The target was a universal stress family protein from Veillonellaceae. Its binding site comprised an exposed β-strand, a neighbouring helix and a long loop.

Target sequence: MIMLDYKRILVPYDGSEYAKRALDRAVSVARCCDGAKLFIATVSRPMPPMEKIAREKAYVFDADKKEPEKKDPGQVILDDSEKLIPEDIPHELIFRVGNPGSVLLDLSFEKNCDLVIMGNRGRGALKSLFMGSVSSHLASNVKCPILIIK

Starting minibinder, 90 residues: DEENEDDYTAEISAIKEGGIYYVNISVEFKGRILIPKSISSSSRKELLKALRKIFKDDVKENGESYSKEALFFLMQAYKEFKNFIKAVVH

In silico complex, binder last:
Amino acid sequence: MIMLDYKRILVPYDGSEYAKRALDRAVSVARCCDGAKLFIATVSRPMPPMEKIAREKAYVFDADKKEPEKKDPGQVILDDSEKLIPEDIPHELIFRVGNPGSVLLDLSFEKNCDLVIMGNRGRGALKSLFMGSVSSHLASNVKCPILIIK
Amino acid sequence: DEENEDDYTAEISAIKEGGIYYVNISVEFKGRILIPKSISSSSRKELLKALRKIFKDDVKENGESYSKEALFFLMQAYKEFKNFIKAVVH
Repeated sequence: MIMLDYKRILVPYDGSEYAKRALDRAVSVARCCDGAKLFIATVSRPMPPMEKIAREKAYVFDADKKEPEKKDPGQVILDDSEKLIPEDIPHELIFRVGNPGSVLLDLSFEKNCDLVIMGNRGRGALKSLFMGSVSSHLASNVKCPILIIK
Repeated sequence: DEENEDDYTAEISAIKEGGIYYVNISVEFKGRILIPKSISSSSRKELLKALRKIFKDDVKENGESYSKEALFFLMQAYKEFKNFIKAVVH
């Protein structure tokens, strides 16, 4: 039986249908690779700080403060990805704040990824996560093969 | 002067092996590492408890030296990291 030889696969994930298809493909690819591990990465842009966070009111950190429960889009995205990954597929879930193109490129190097599998477009409703230009940026700059799922 | 877009990051990641979640967190602001910690447990409740302690301890030890912007960023990172654990650890 012929096995593919990818070991460390980056899967950018923004919850879009494109990202879900890419993750499904990545699972299939990982099953064909001996010892492959998936790195599922969701990136969120930081809040714009020039809006004066503030209120010049003292912003006191209080870890005991009870907040009204509200699910942020990033949480829903990561929860959904876990449901799509079989338990027998090694994986790491990563959430990082920053510019999506730059962060994902950095992660590809930091995790020594030898393959990137991603959708060709991102989630339009979540403009703070991925934009369609991210796949173009990665395709131009990663040093490993990239599989873009349409 | 420092680069604004380069000056802050927040990352949390998780690996599950043998029923244990291994969680790494990192918060950096304005070229300073504020929190670099690793925690592990099979229990979401214990991971949330550990996360809370890490942030409370950091603010207790260092909070008076933090700018308002840094404290706000820590608060946002803490909220995001709680939500990550609630979403990822079952």

All structures and binding outcomes were computed, not measured. Each mutant was made from the running best, initially the starting design, and only improvements were carried forward.

## Lys68Tyr and Phe72Met

In the binder's second helix, lysine 68 was mutated to tyrosine and phenylalanine 72 to methionine. Lys68 had no steady partner, and Phe72 grazed target Met47. The pair greatly impaired predicted binding. No reliable pose emerged, and the sparse original contacts did not explain the loss.

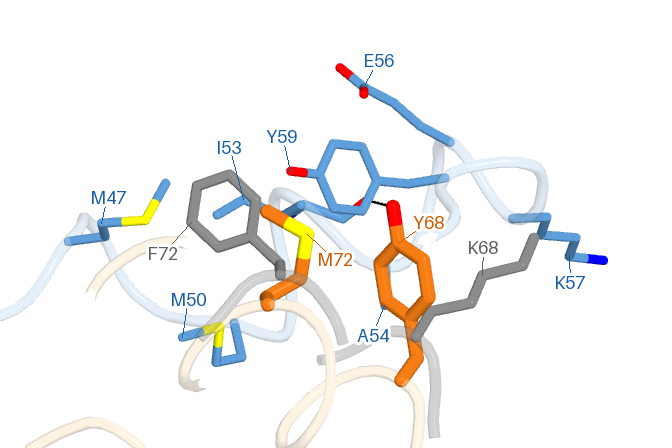
Lys68Tyr and Phe72Met near target Met47 and Tyr59, with old side chains gray, new ones orange and target residues blue. Dashes in these pictures mark polar contacts in a single prediction; some don't hold up in repeat predictions, and the text doesn't count them.

## Ala10Asp

Alanine 10 to aspartate altered a first-strand residue that lay against target Val97 and shared a backbone hydrogen bond with it. The computed verdict was strongly detrimental. The binder could not be placed reliably, perhaps because a carboxylate is costly to bury against valine.

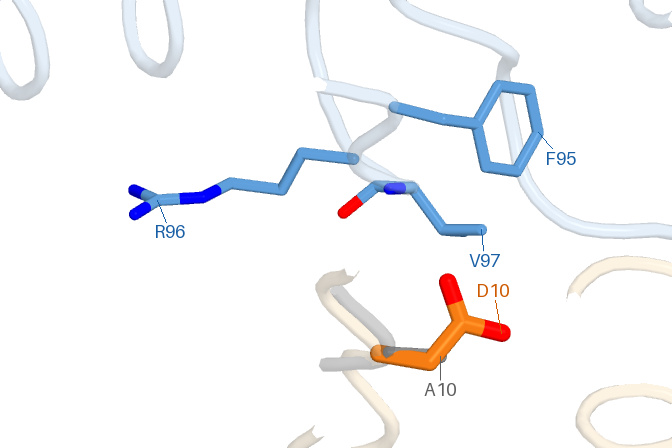
Ala10Asp laid onto the earlier pose, beside target Val97.

## Ser13Tyr

Serine 13, which hydrogen-bonded to target Glu92 and touched Ile94, was mutated to tyrosine. Predicted binding dropped sharply. The complex was uncertain, but the ring probably could not fit where the small hydroxyl had bonded.

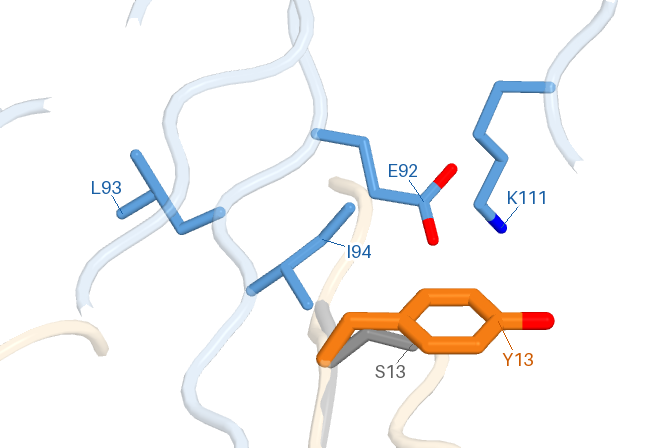
Ser13Tyr laid onto the earlier pose, beside target Glu92 and Ile94.

## Val59Ile

Valine 59 to isoleucine enlarged a first-helix residue resting on target Phe61. Expected affinity was essentially unchanged. Isoleucine met the same ring, suggesting that its extra carbon added little, while binder Lys79 gained contact with target Glu67.

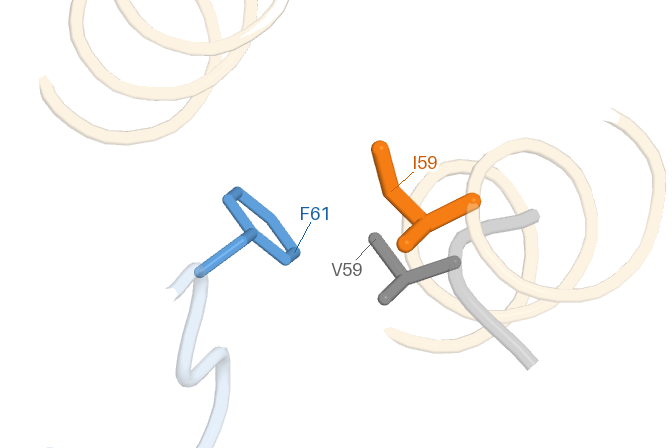
Val59Ile beside target Phe61.

## Ile12Val and Phe55Gln

Isoleucine 12 to valine accompanied phenylalanine 55 to glutamine. Ile12 had engaged target Phe95 through both backbone and side chain, and Phe55 had leaned on target Phe61. Modelling suggested that the pair loosened binding. No dependable pose resulted; either mutation could have removed useful hydrophobic surface.

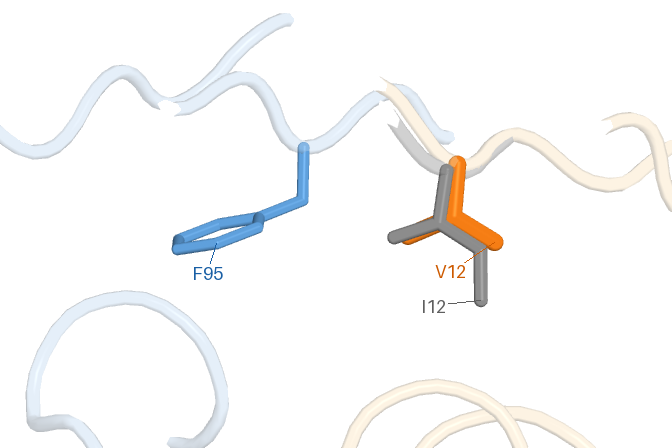
Ile12Val beside target Phe95.

## Phe84Val

Phenylalanine 84 to valine shortened a second-helix residue lodged against target Leu78, Leu93 and Phe95. The mutant was predicted to be far inferior to the running best. Its placement was unresolved, and valine presumably could not span this hydrophobic patch.

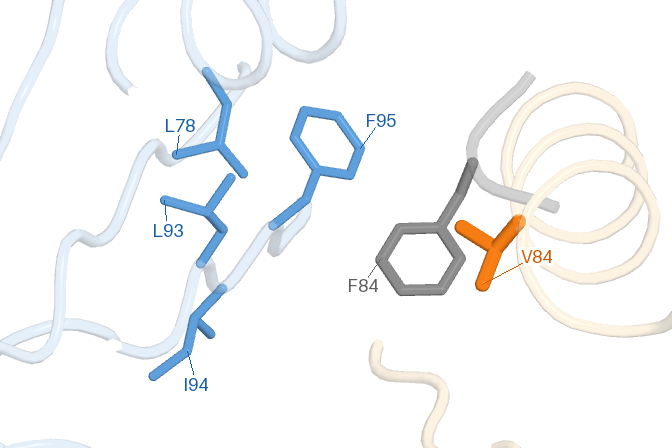
Phe84Val with target Leu78, Leu93 and Phe95.

## Glu11Lys

Glutamate 11 to lysine reversed the charge of a strand residue that touched target Ile94 and formed a salt bridge with Arg96, close to Glu110. This severely impaired computed binding. No credible pose remained; repulsion from target Arg96 may have outweighed any attraction to Glu110.

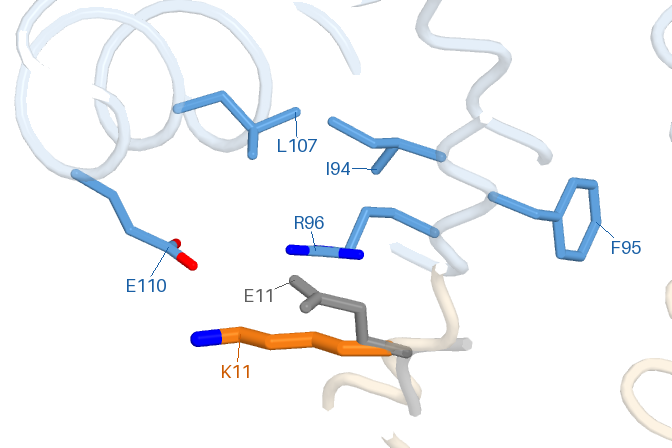
Glu11Lys with target Ile94, Arg96 and Glu110.

## Tyr78Met

Tyrosine 78 to methionine replaced a second-helix ring that contacted Phe61 and Ala63 in the target's loop. The prediction was markedly unfavourable. The new contacts were uncertain, but a flexible chain probably supported the loop less well than a broad ring.

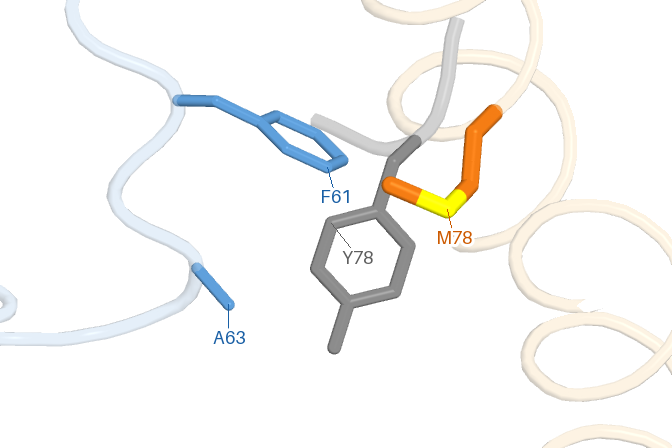
Tyr78Met with target Phe61 and Ala63.

## Thr9Met

Threonine 9, a strand residue that only brushed target Val97, was mutated to methionine. Predicted binding rose, and this mutant became the running best. Met9 lay against target Arg96, its longer, nonpolar side chain plausibly covering surface beyond threonine's reach.

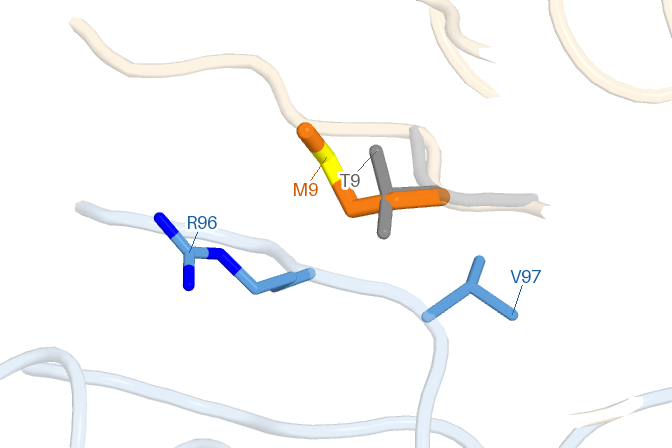
Thr9Met with target Arg96 and Val97.

## Phe84Asn

Phenylalanine 84 to asparagine changed the residue facing target Leu78, Leu93 and Phe95. It lowered expected affinity considerably. No trustworthy complex was obtained, and a small polar amide seemed, like valine, unable to replace the ring.

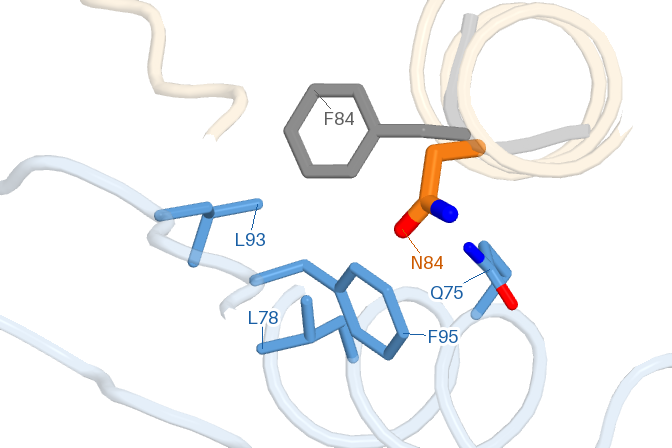
Phe84Asn laid onto the earlier pose, with target Leu78, Leu93 and Phe95.

## Met75Asp and Phe84Ile

Methionine 75 to aspartate was combined with phenylalanine 84 to isoleucine. Met75, in the second helix, had touched target Phe61, while Phe84 covered its hydrophobic patch. The calculation indicated much looser binding. The pose was indeterminate, and although the loss matched the other Phe84 replacements, aspartate may also have contributed.

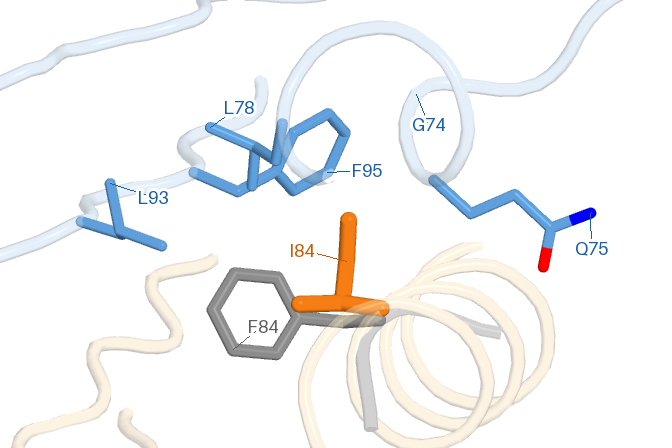
Phe84Ile with target Leu78, Leu93 and Phe95.

## Met75Gln

Methionine 75, still resting on target Phe61, was mutated to glutamine. The mutant was predicted to be far superior and became the running best, retaining Met9. Binder Gln75 contacted target Tyr59, Phe61, Asp62 and Lys65, and hydrogen-bonded to the Asp62 backbone. Its amide probably secured the loop while preserving methionine's reach.

Elsewhere, binder Lys68 gained hydrogen bonds to the target backbone at Ile53 and Ala54. The salt bridge from binder Lys56 to target Asp64 was lost, as was contact between binder Phe84 and target Leu93.

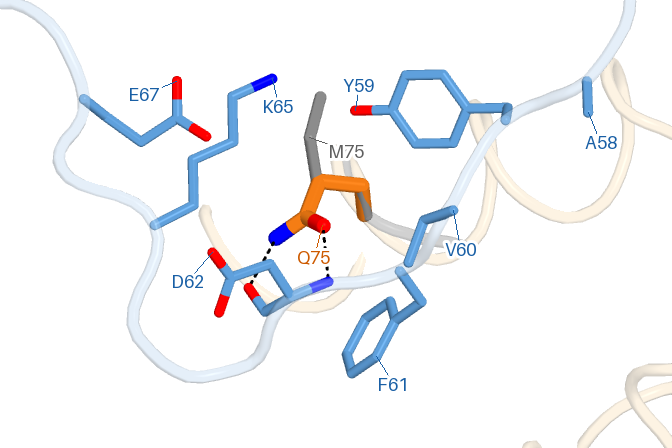
Met75Gln with target Tyr59, Phe61, Asp62 and Lys65.

## Glu11Arg and Gln75Leu

Glutamate 11 to arginine and glutamine 75 to leucine replaced the partners of target Arg96 and the Asp62 backbone, respectively. Together they badly impaired modelled binding. No reliable arrangement was found. Arginine may have repelled Arg96, and leucine's side chain cannot hydrogen-bond, but the effects were not separated.

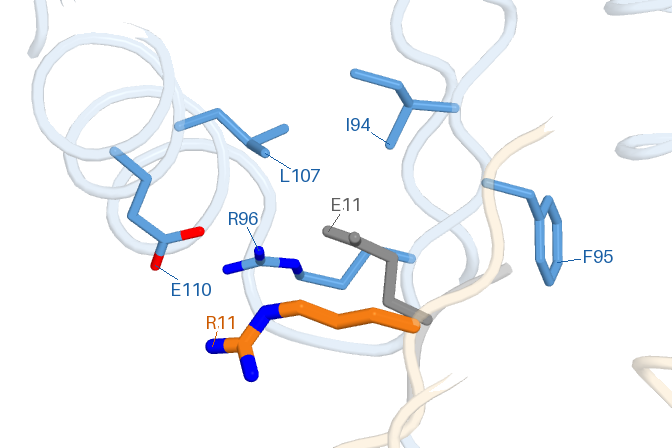
Glu11Arg laid onto the earlier pose, with target Arg96 and Glu110.

## Phe73Met and Gln75Lys

Phenylalanine 73, which skimmed target Met50, was mutated to methionine, and glutamine 75, bonded to the target's loop, to lysine. The computed effect was highly detrimental. Met73 met target Met50, while Lys75 kept only target Phe61. Losing glutamine's contacts was a plausible cause, though not isolated, and the return of binder Lys56's salt bridge did not compensate.

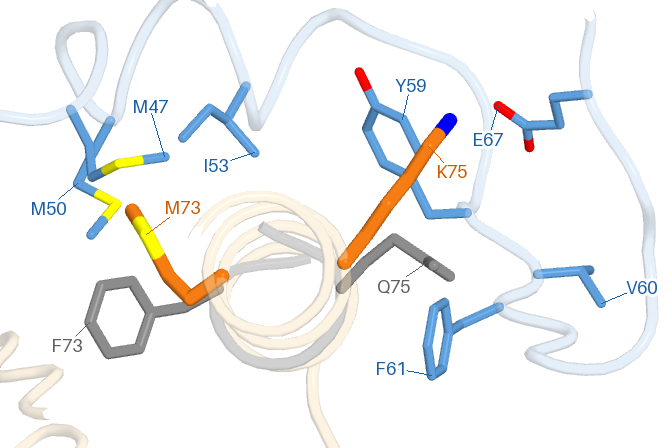
Phe73Met and Gln75Lys with target Met50, Tyr59 and Phe61.

## Ala14Ile and Glu80Asp

Alanine 14 to isoleucine came with glutamate 80 to aspartate. Ala14 had paired with the backbone of target Leu93; Glu80, in the second helix, had hydrogen-bonded to target Gln75 and touched Phe95. Predicted binding stayed about level. Ile14 kept the backbone bond, which needs no particular side chain. Asp80 retained target Phe95 but lost the hydrogen bonds and sat near target Asp72. New contacts from binder Phe84 to target Leu93 and Ile94 may have offset this.

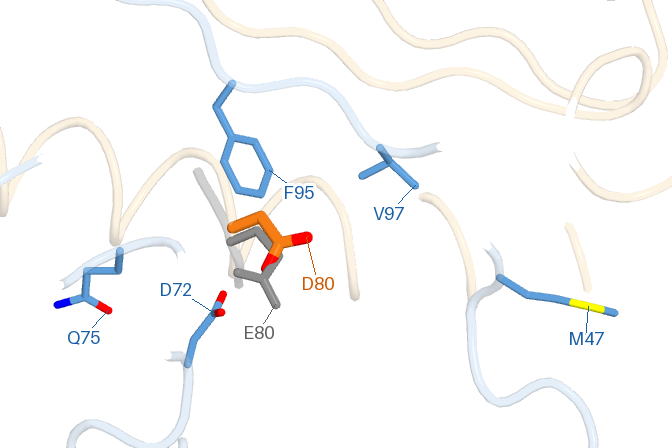
Glu80Asp with target Asp72, Gln75 and Phe95.

## Ile12Trp

Isoleucine 12 to tryptophan enlarged the strand residue paired with target Phe95. It reduced expected affinity steeply. The binder found no convincing position, possibly because the bulky indole kept the strands apart.

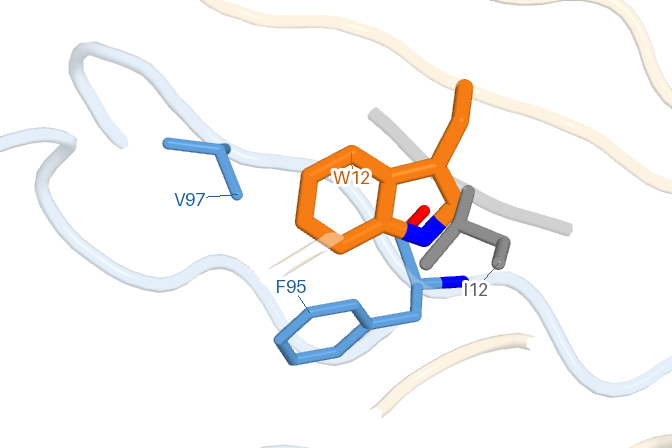
Ile12Trp with target Phe95 and Val97.

## Glu3Phe and Lys79Phe

Glutamate 3 to phenylalanine was paired with lysine 79 to phenylalanine. Glu3, in the binder's N-terminal loop, had been near the like-charged target Asp106, and Lys79 had touched target Glu67. The modelled complex suggested tighter binding, making this the running best.

Phe3 lay along target Pro46, Met47, Pro48 and Pro49, and Phe79 against target Lys65, Lys66 and Glu67. Binder Glu5 gained a salt bridge with target Arg45 and a hydrogen bond to Asn99, although contacts with target Met50 were lost. Aromatic packing on prolines and lysine chains, or relief of repulsion, could explain the gain; neither mutation was tested alone.

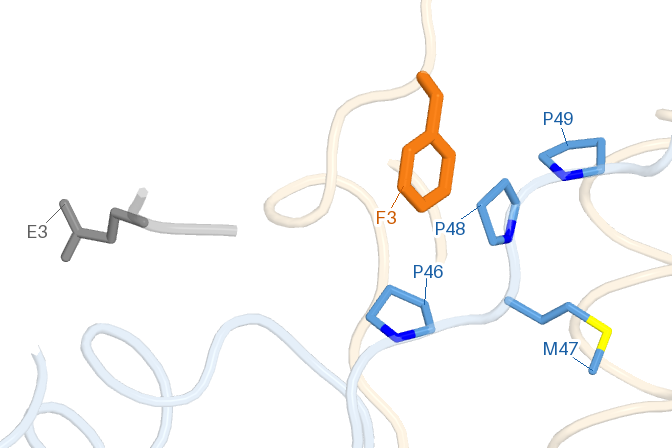
Glu3Phe with target Pro46 to Pro49, the old binder laid onto the new pose.

## Glu11Tyr

Glutamate 11, the salt-bridge partner of target Arg96, was mutated to tyrosine. In predicted binding, the mutant was roughly on par with the running best. Tyr11 hydrogen-bonded to target Glu92 and Lys111 and contacted Ile94, Arg96 and Leu107, while binder Met9 lost its contact with Arg96. The new interactions apparently replaced the salt bridge, implying that a negative charge was not essential here.

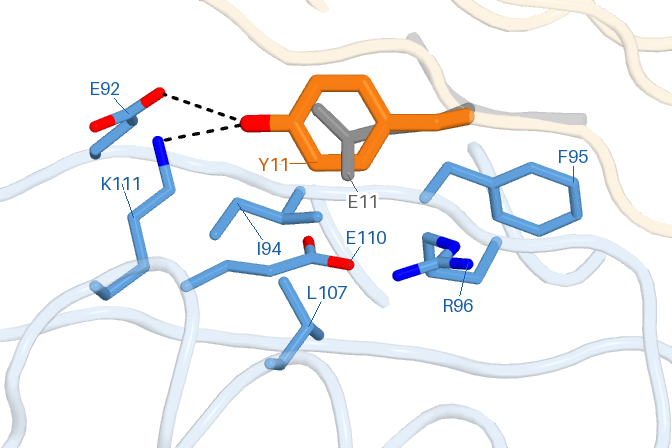
Glu11Tyr with target Glu92, Arg96, Leu107 and Lys111.

## The best design and the target's preferences

The best design carried threonine 9 to methionine, methionine 75 to glutamine, glutamate 3 to phenylalanine and lysine 79 to phenylalanine. It was predicted to bind far better than the start, with a confidently modelled interface.

Final sequence: DEFNEDDYMAEISAIKEGGIYYVNISVEFKGRILIPKSISSSSRKELLKALRKIFKDDVKENGESYSKEALFFLQQAYFEFKNFIKAVVH

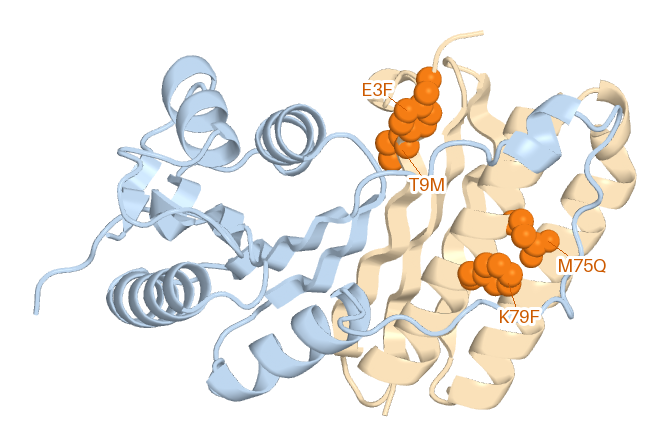
The final complex, with the target pale blue, the binder pale orange and side chains that differ from the start as orange spheres.

The predictions favoured a binder strand paired through positions 10, 12 and 14 with target Val97, Phe95 and Leu93. Along the binder strand they preferred methionine at 9, small residues at 10 and 13, isoleucine at 12, and glutamate or tyrosine at 11. On the binder's helices they favoured phenylalanine at 84 for the hydrophobic patch, tyrosine at 78 against target Phe61 and, most strikingly, glutamine at 75 to bond with the loop backbone. Phenylalanines at binder positions 3, 55 and 79 were supported only by paired mutations.

In the binder, the predictions argued against aspartate at 10, positive charge at 11, large rings at 12 or 13, and smaller, non-aromatic residues at 78 or 84. Aspartate, leucine and lysine at 75 also appeared unfavourable, although each was tested only alongside another mutation.